The target was a DUF6630 family protein from an uncultured Apibacter sp., possibly a single domain of it.

Target sequence: MEKYINIARKIVTNPDDLKQIRSELNYTYTNPDKFIENNERELNKENDLLWFILVDFLIDKHYAFEVDWKATIAEIESELDVLLDKHNLSFSFDLDQDTDELDAGEILAFINPLLKRTINYVLVNLDIDSDSYVTVIVTKNDLSDLEHLDKRITVY

Starting minibinder sequence: GRRPTDAERVVQNALYFTNRTLRYGVRDGTLSPEEAARYQRAIAFLIPLQRRLKAERRRAAYQ

In silico complex, binder last:
């Protein structure tokens, strides 16, 4: 349970949001049967339950975005703008390559070097074992700490 | 659950084909500025729609 709070601490910037996710994780940890019963087909283990609670919270509060693997560059640009705004960041880019044949994960991987050089932030995947990519943004300095917290956390 | 709904798949396809038509139409000169603007407005409408559909799917997973 402490692992998930530590992950949230690296991503969530608003103290009230951090208090809220800490509370939701604690409640879920102490009452797992209520969530397993309501979501038994998709959330059948405590480790997965806490992970999905965290991920869905991050998306709901705009600290993450979810895009389909077939997402277009326009869709990714729009979601990235929302994410950057949450962190009071500004960034724009132009990719040389034709993105129509690229997986959304590949597009995000092409964006990452530009983002890292320009504003010292990195796009990070939170793997939910699905056809979607969930993406958060962290400083270059926080990346090493974040990656070590869970194997479902990977860099694009 | 966690898998895209049929509605999400329809909207994702609409985004894909609209974006492709806009990009190649502008590059190849087969779209007027007015036509390009119509495609851009369609994309601007479809993106928040897709975001809403995804949110509804995620909420439903906990019911």

Every structure and binding outcome described here was computed, and none was measured.

The first variant was G1S+L15M. The binder's Gly1 had no stable contact, and its Leu15, in the first helix, lay against the target's Glu75. Predicted affinity was essentially unchanged, and the starting design was retained. Ser1 hydrogen-bonded to the target's Glu40 and Met15 still covered Glu75, but losses elsewhere may have offset any gain.

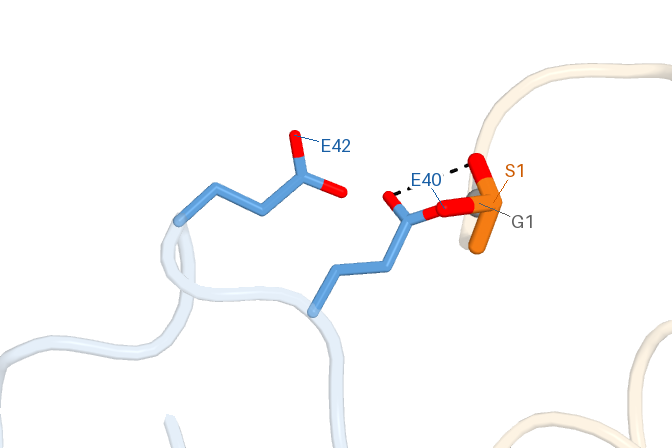
G1S near the target's Glu40 and Glu42, with the old side chain gray, the new one orange and target residues blue. Each close-up shows one of several predicted models, with close polar atoms joined by dashes; the discussion ignores those that don't recur across predictions.

Q40R+Y62G altered the second helix. Gln40 had no lasting contact, whereas Tyr62 rested on the target's Asn39, Ile53 and Asp56 and hydrogen-bonded to Asp56 and the Phe52 backbone. This variant was inferior by the score. Neither new residue engaged the target, so loss of the tyrosine's ring and hydroxyl was the likelier cause.

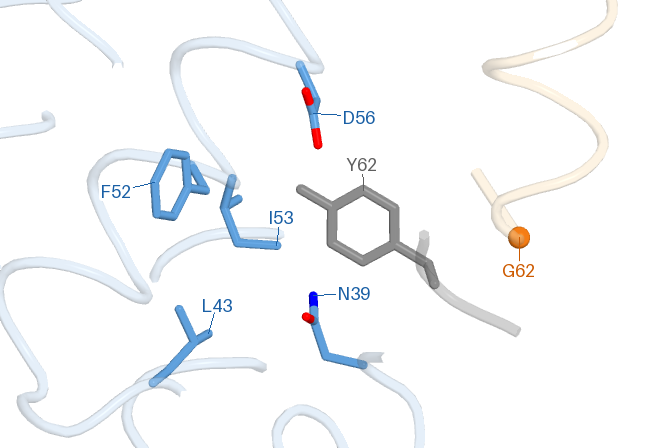
Y62G with the target's Asn39, Phe52, Ile53 and Asp56.

Y24F+R58F replaced Tyr24, hydrogen-bonded to the target's Asp98, and Arg58, which lay on the target's Ile59 and formed a salt bridge with Glu66. Predicted affinity fell sharply, and no reliable complex emerged. Phenylalanine offers neither a hydroxyl nor a charge to a carboxylate, so either substitution could have been responsible.

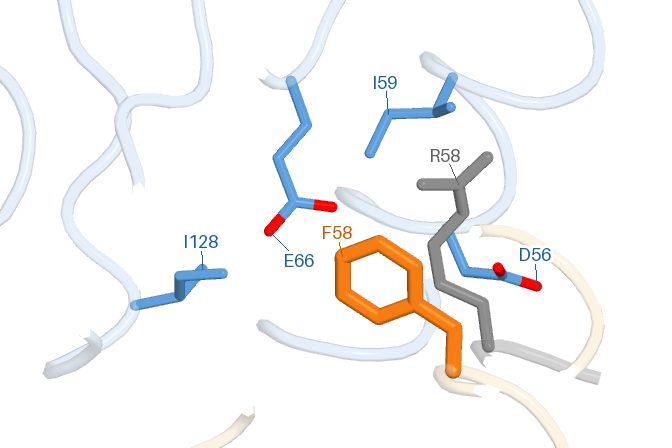
R58F with the target's Asp56, Ile59 and Glu66.

In Y16M+K54Q, the outgoing Tyr16 only grazed the target's Thr72, Asp100 and Glu101, and Lys54 only grazed Glu66 and Asp68. By the model, the variant was much more likely to bind, and it became the best design so far. Met16 packed against the target's Lys70, while Gln54 remained peripheral. The binder's N-terminal loop also gained contacts with the target's Ser130 and Asp131. Flexible methionine may have fitted Lys70's aliphatic stem better than a rigid ring, although neither substitution was tested alone.

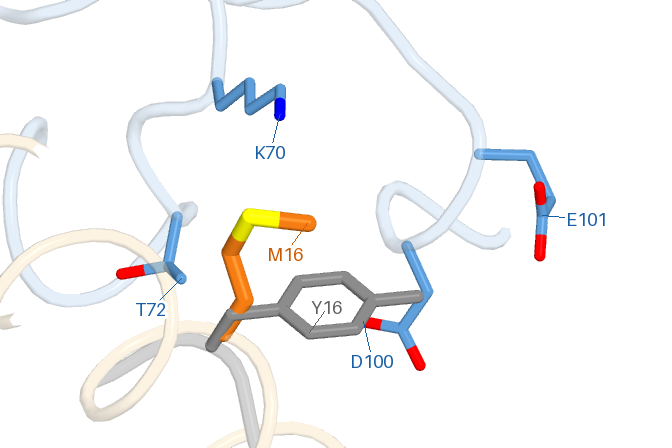
Y16M with the target's Lys70, Thr72, Asp100 and Glu101.

On this new background, Q54E+R58Y changed Gln54, at the edge of the target's Glu66–Asp68 strand, and Arg58, the partner of Ile59 and Glu66. The result was far inferior by the score, with no dependable binding mode. Removing a cation and adding an anion beside an acidic strand was probably unfavorable.

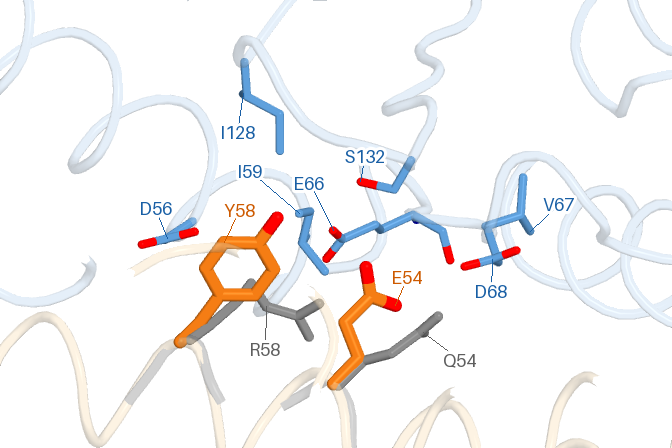
Q54E+R58Y overlaid on the earlier pose, with the target's Ile59, Glu66 and Asp68.

R23N+R51Y exchanged Arg23, which paired with the target's Asp98 and Asp100, and Arg51, which bonded to its Ser78 and Glu79. Predicted affinity dropped steeply, and the binder could not be placed with confidence. Salt bridges were forfeited on both helices, and their separate costs could not be resolved.

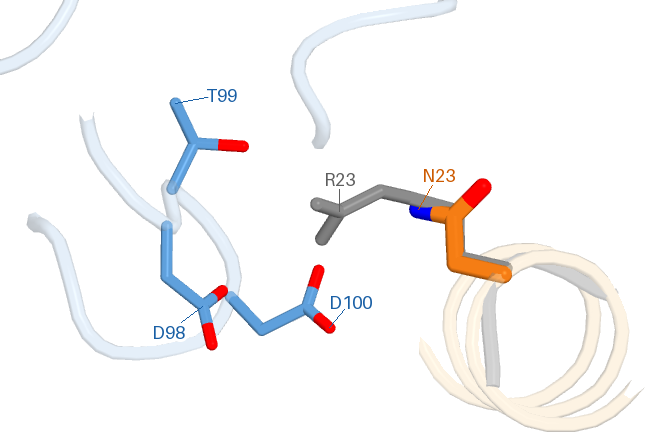
R23N overlaid on the earlier pose, with the target's Asp98 and Asp100.

L15M+Y62L involved Leu15, against the target's Glu75, and Tyr62, which now lay on its Phe35, Ile53 and Asp56 and retained its hydrogen bonds to Phe52 and Asp56. The model rated this variant much less likely to bind and gave no trustworthy pose. Because Met15 had been tolerated earlier, the likelier cause was Leu62, which lacks both the aromatic face and the hydroxyl.

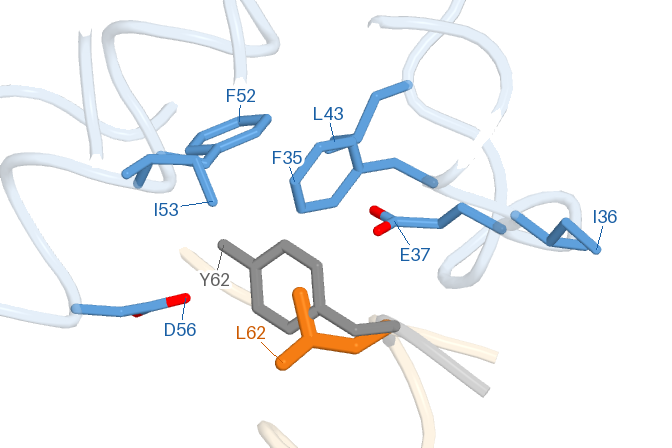
Y62L overlaid on the earlier pose, with the target's Phe35, Phe52, Ile53 and Asp56.

R23V+A61R replaced Arg23, the partner of the target's Asp98 and Asp100, and Ala61, which had no regular contact. A large fall in predicted affinity followed, leaving the complex uncertain. Valine cannot bond to those aspartates, but a bulky residue beside the binder's Tyr62 may also have interfered.

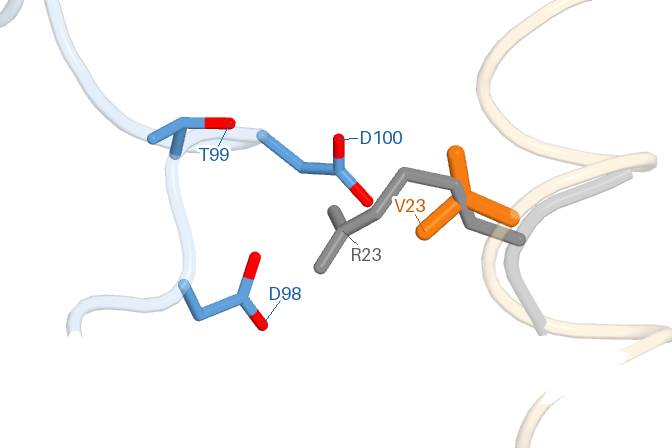
R23V overlaid on the earlier pose, with the target's Asp98, Thr99 and Asp100.

In R2S+R57S, the original Arg2 paired with the target's Asp56 and made a backbone hydrogen bond to Ser130, while Arg57 paired with Glu66. The variant was markedly inferior by the score and lacked a credible pose. Serine was presumably too short, as well as uncharged, to replace these salt bridges.

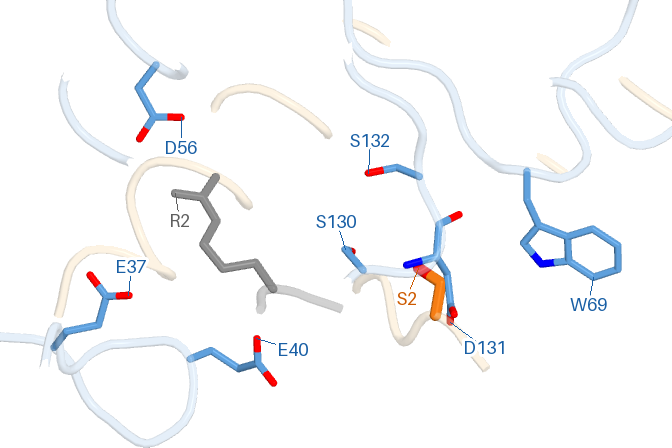
R2S overlaid on the earlier pose, with the target's Asp56, Ser130 and Asp131.

N13H+Q54M changed two marginal residues, Asn13 near the target's Lys70 and Gln54 near its Glu66–Asp68 strand. Predicted affinity fell. His13 made no persistent contact, and Met54 packed along the strand. The binder's Arg2 lost the target's Asp56, and Asn19 and Arg20 lost their hydrogen bonds to Asp100. These shifts may have outweighed the added packing and new bonds elsewhere.

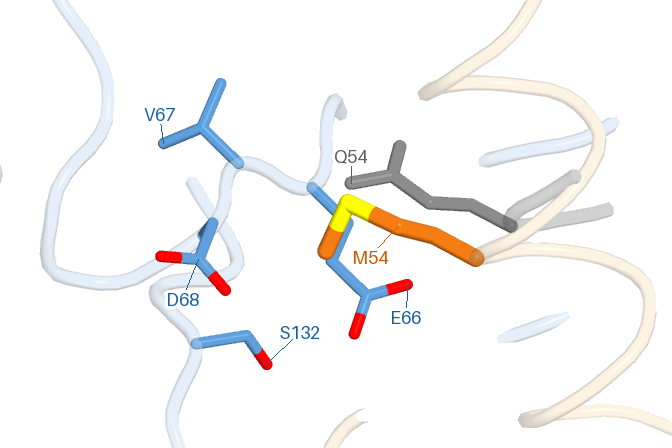
Q54M with the target's Glu66, Val67 and Asp68.

R2M+L15K replaced Arg2, bonded to the target's Asp56 and Ser130, and Leu15, which covered Glu75. Binding was much less likely by the model, which found no convincing arrangement. As with serine, a neutral residue at position 2 gave up the salt bridge, though lysine may also have packed less well than leucine.

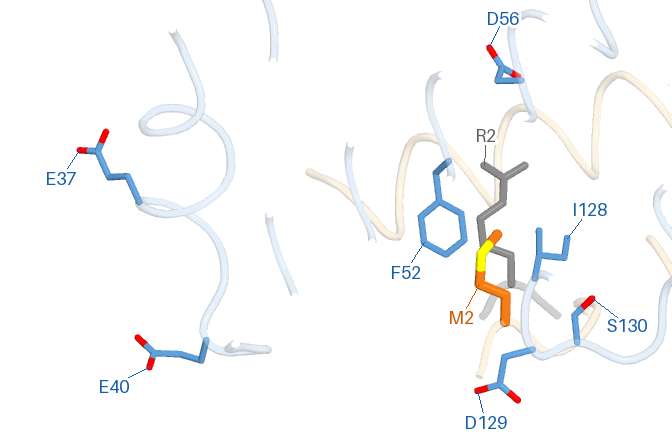
R2M with the target's Phe52, Asp56 and Ser130.

R3K+R23N altered Arg3, paired with the target's Asp131, and Arg23, paired with Asp98 and Asp100. The variant was level by the score and was not carried forward. Lys3 merely brushed the target's Ser130, but Asn23 hydrogen-bonded to Asp100 and the binder's Arg27 took over the salt bridge to Asp98. This apparent compensation suggested that R51Y had been the more damaging half of R23N+R51Y.

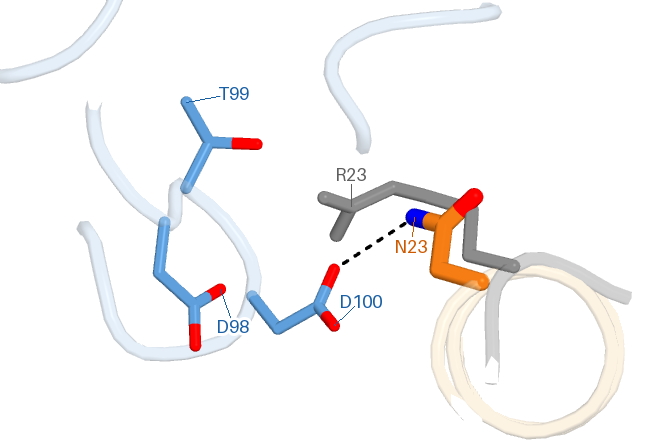
R23N with the target's Asp98, Thr99 and Asp100.

G1H+A61K enlarged Gly1, loosely adjacent to the target's Glu40, Phe52, Ile128 and Asp129, and Ala61, which had no stable partner. Predicted affinity fell substantially. His1 only skimmed the target's Glu37. Lys61 formed a salt bridge with Asp56, but the binder's Tyr62 lost its hydrogen bond to the Phe52 backbone. Either larger residue may have disturbed the site where both ends of the binder met the target.

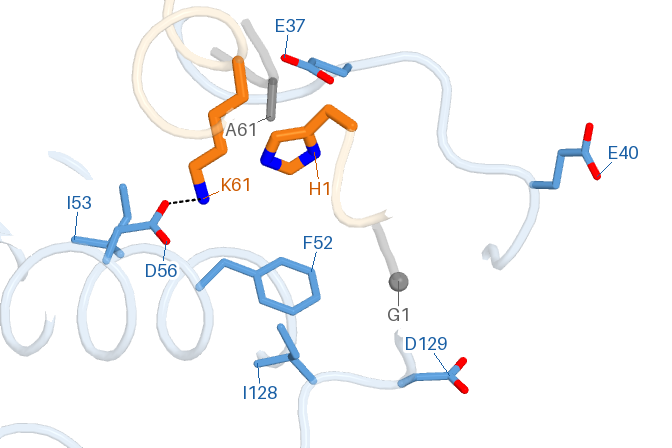
G1H+A61K with the target's Glu37, Phe52, Ile53 and Asp56.

G1H+Q50Y combined the same Gly1 substitution with replacement of Gln50, which scarcely reached the target's Glu75. This variant was far inferior by the score, and its placement was unreliable. The slight original contacts did not explain the loss, although His1 was common to this variant and the previous one.

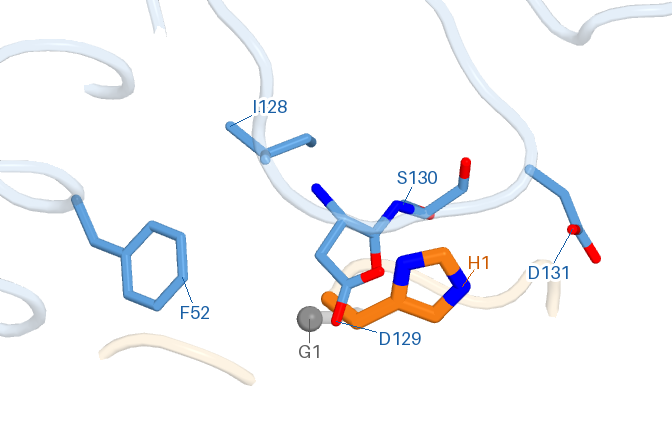
G1H overlaid on the earlier pose, with the target's Phe52, Ile128 and Asp129.

I47V+R57Q changed Ile47, seated on the target's helix at Ala74, Glu75 and Ser78, and Arg57, paired with Glu66. By the model, binding became far less likely, with no well-defined complex. Valine offers less packing surface and glutamine no charge, and either deficit could have mattered.

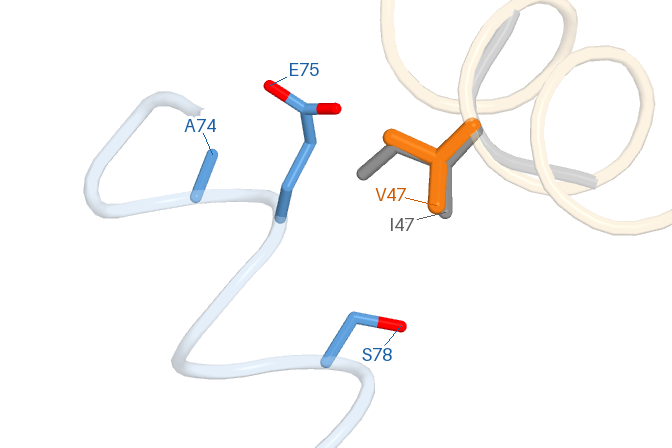
I47V overlaid on the earlier pose, with the target's Ala74, Glu75 and Ser78.

G1S+N13D replaced Gly1, near the target's Glu40, and Asn13, in marginal contact with Lys70. Predicted affinity rose, and this became the best design so far. Asp13 formed a salt bridge with the target's Lys70, whereas Ser1 only brushed Glu40. Since G1S had brought no evident gain alongside L15M, the new charge pair was the more plausible explanation.

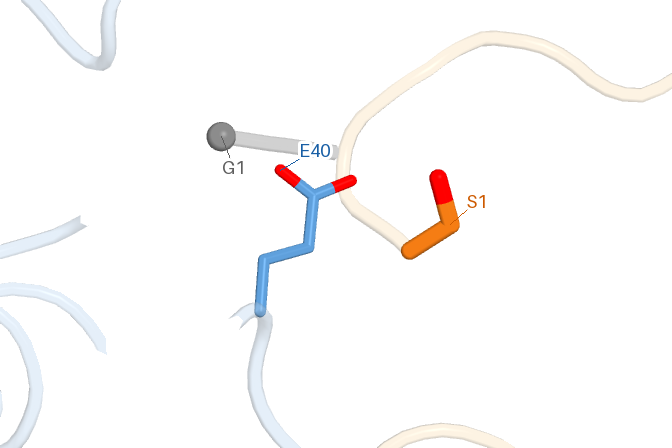
G1S with the target's Glu40, the old binder overlaid on the new pose.

R3G+R58E, made on that design, removed Arg3, paired with the target's Asp131, and Arg58, which lay on Asp56 and Ile59 and paired with Glu66. Predicted affinity fell heavily, and no reliable pose remained. Glu58 would probably be repelled by the surrounding carboxylates, and Gly3 may have loosened the N-terminal loop.

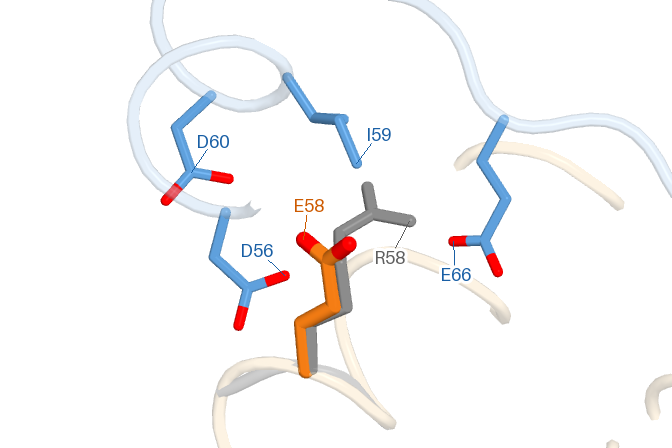
R58E overlaid on the earlier pose, with the target's Asp56, Asp60 and Glu66.

The best design overall carried G1S+N13D+Y16M+K54Q. It was far superior to the starting design by the score, and its interface was predicted with confidence.

Final sequence: SRRPTDAERVVQDALMFTNRTLRYGVRDGTLSPEEAARYQRAIAFLIPLQRRLQAERRRAAYQ

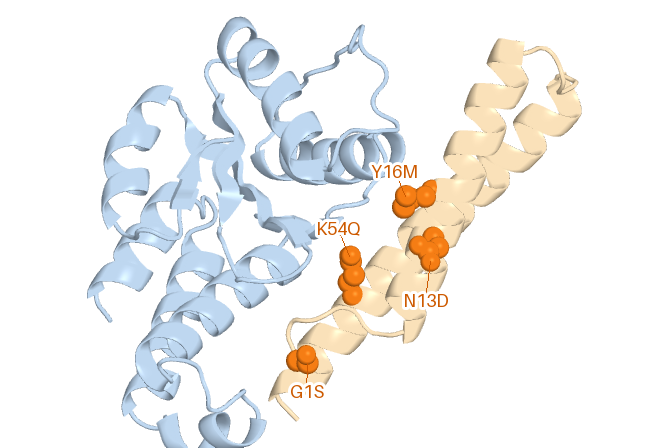
The final complex, with the target pale blue, the binder pale orange and side chains that differ from the start as orange spheres.

Overall, the predictions favored a binder that met this acidic surface with well-placed arginines: Arg2 at the target's Asp56, Arg51 at Glu79, and Arg57 and Arg58 at Glu66. Positions 3 and 23 were more forgiving, accepting lysine and asparagine together. The target's Lys70 called for different chemistry, with aspartate at binder position 13 and methionine at 16. The favored packing residues were Tyr62, whose ring and hydroxyl suited the site around the target's Phe52, Ile53 and Asp56, Ile47 on the Ala74–Ser78 helix, and leucine or methionine at 15 over Glu75. Neutral glutamine was retained at 54.

Because substitutions came in pairs, individual effects remained inferences. With that limit, the predictions disfavored removing the principal arginines, placing acids at binder positions 54 or 58, shrinking Ile47 or Tyr62, and introducing histidine at 1 or long basic side chains at 61.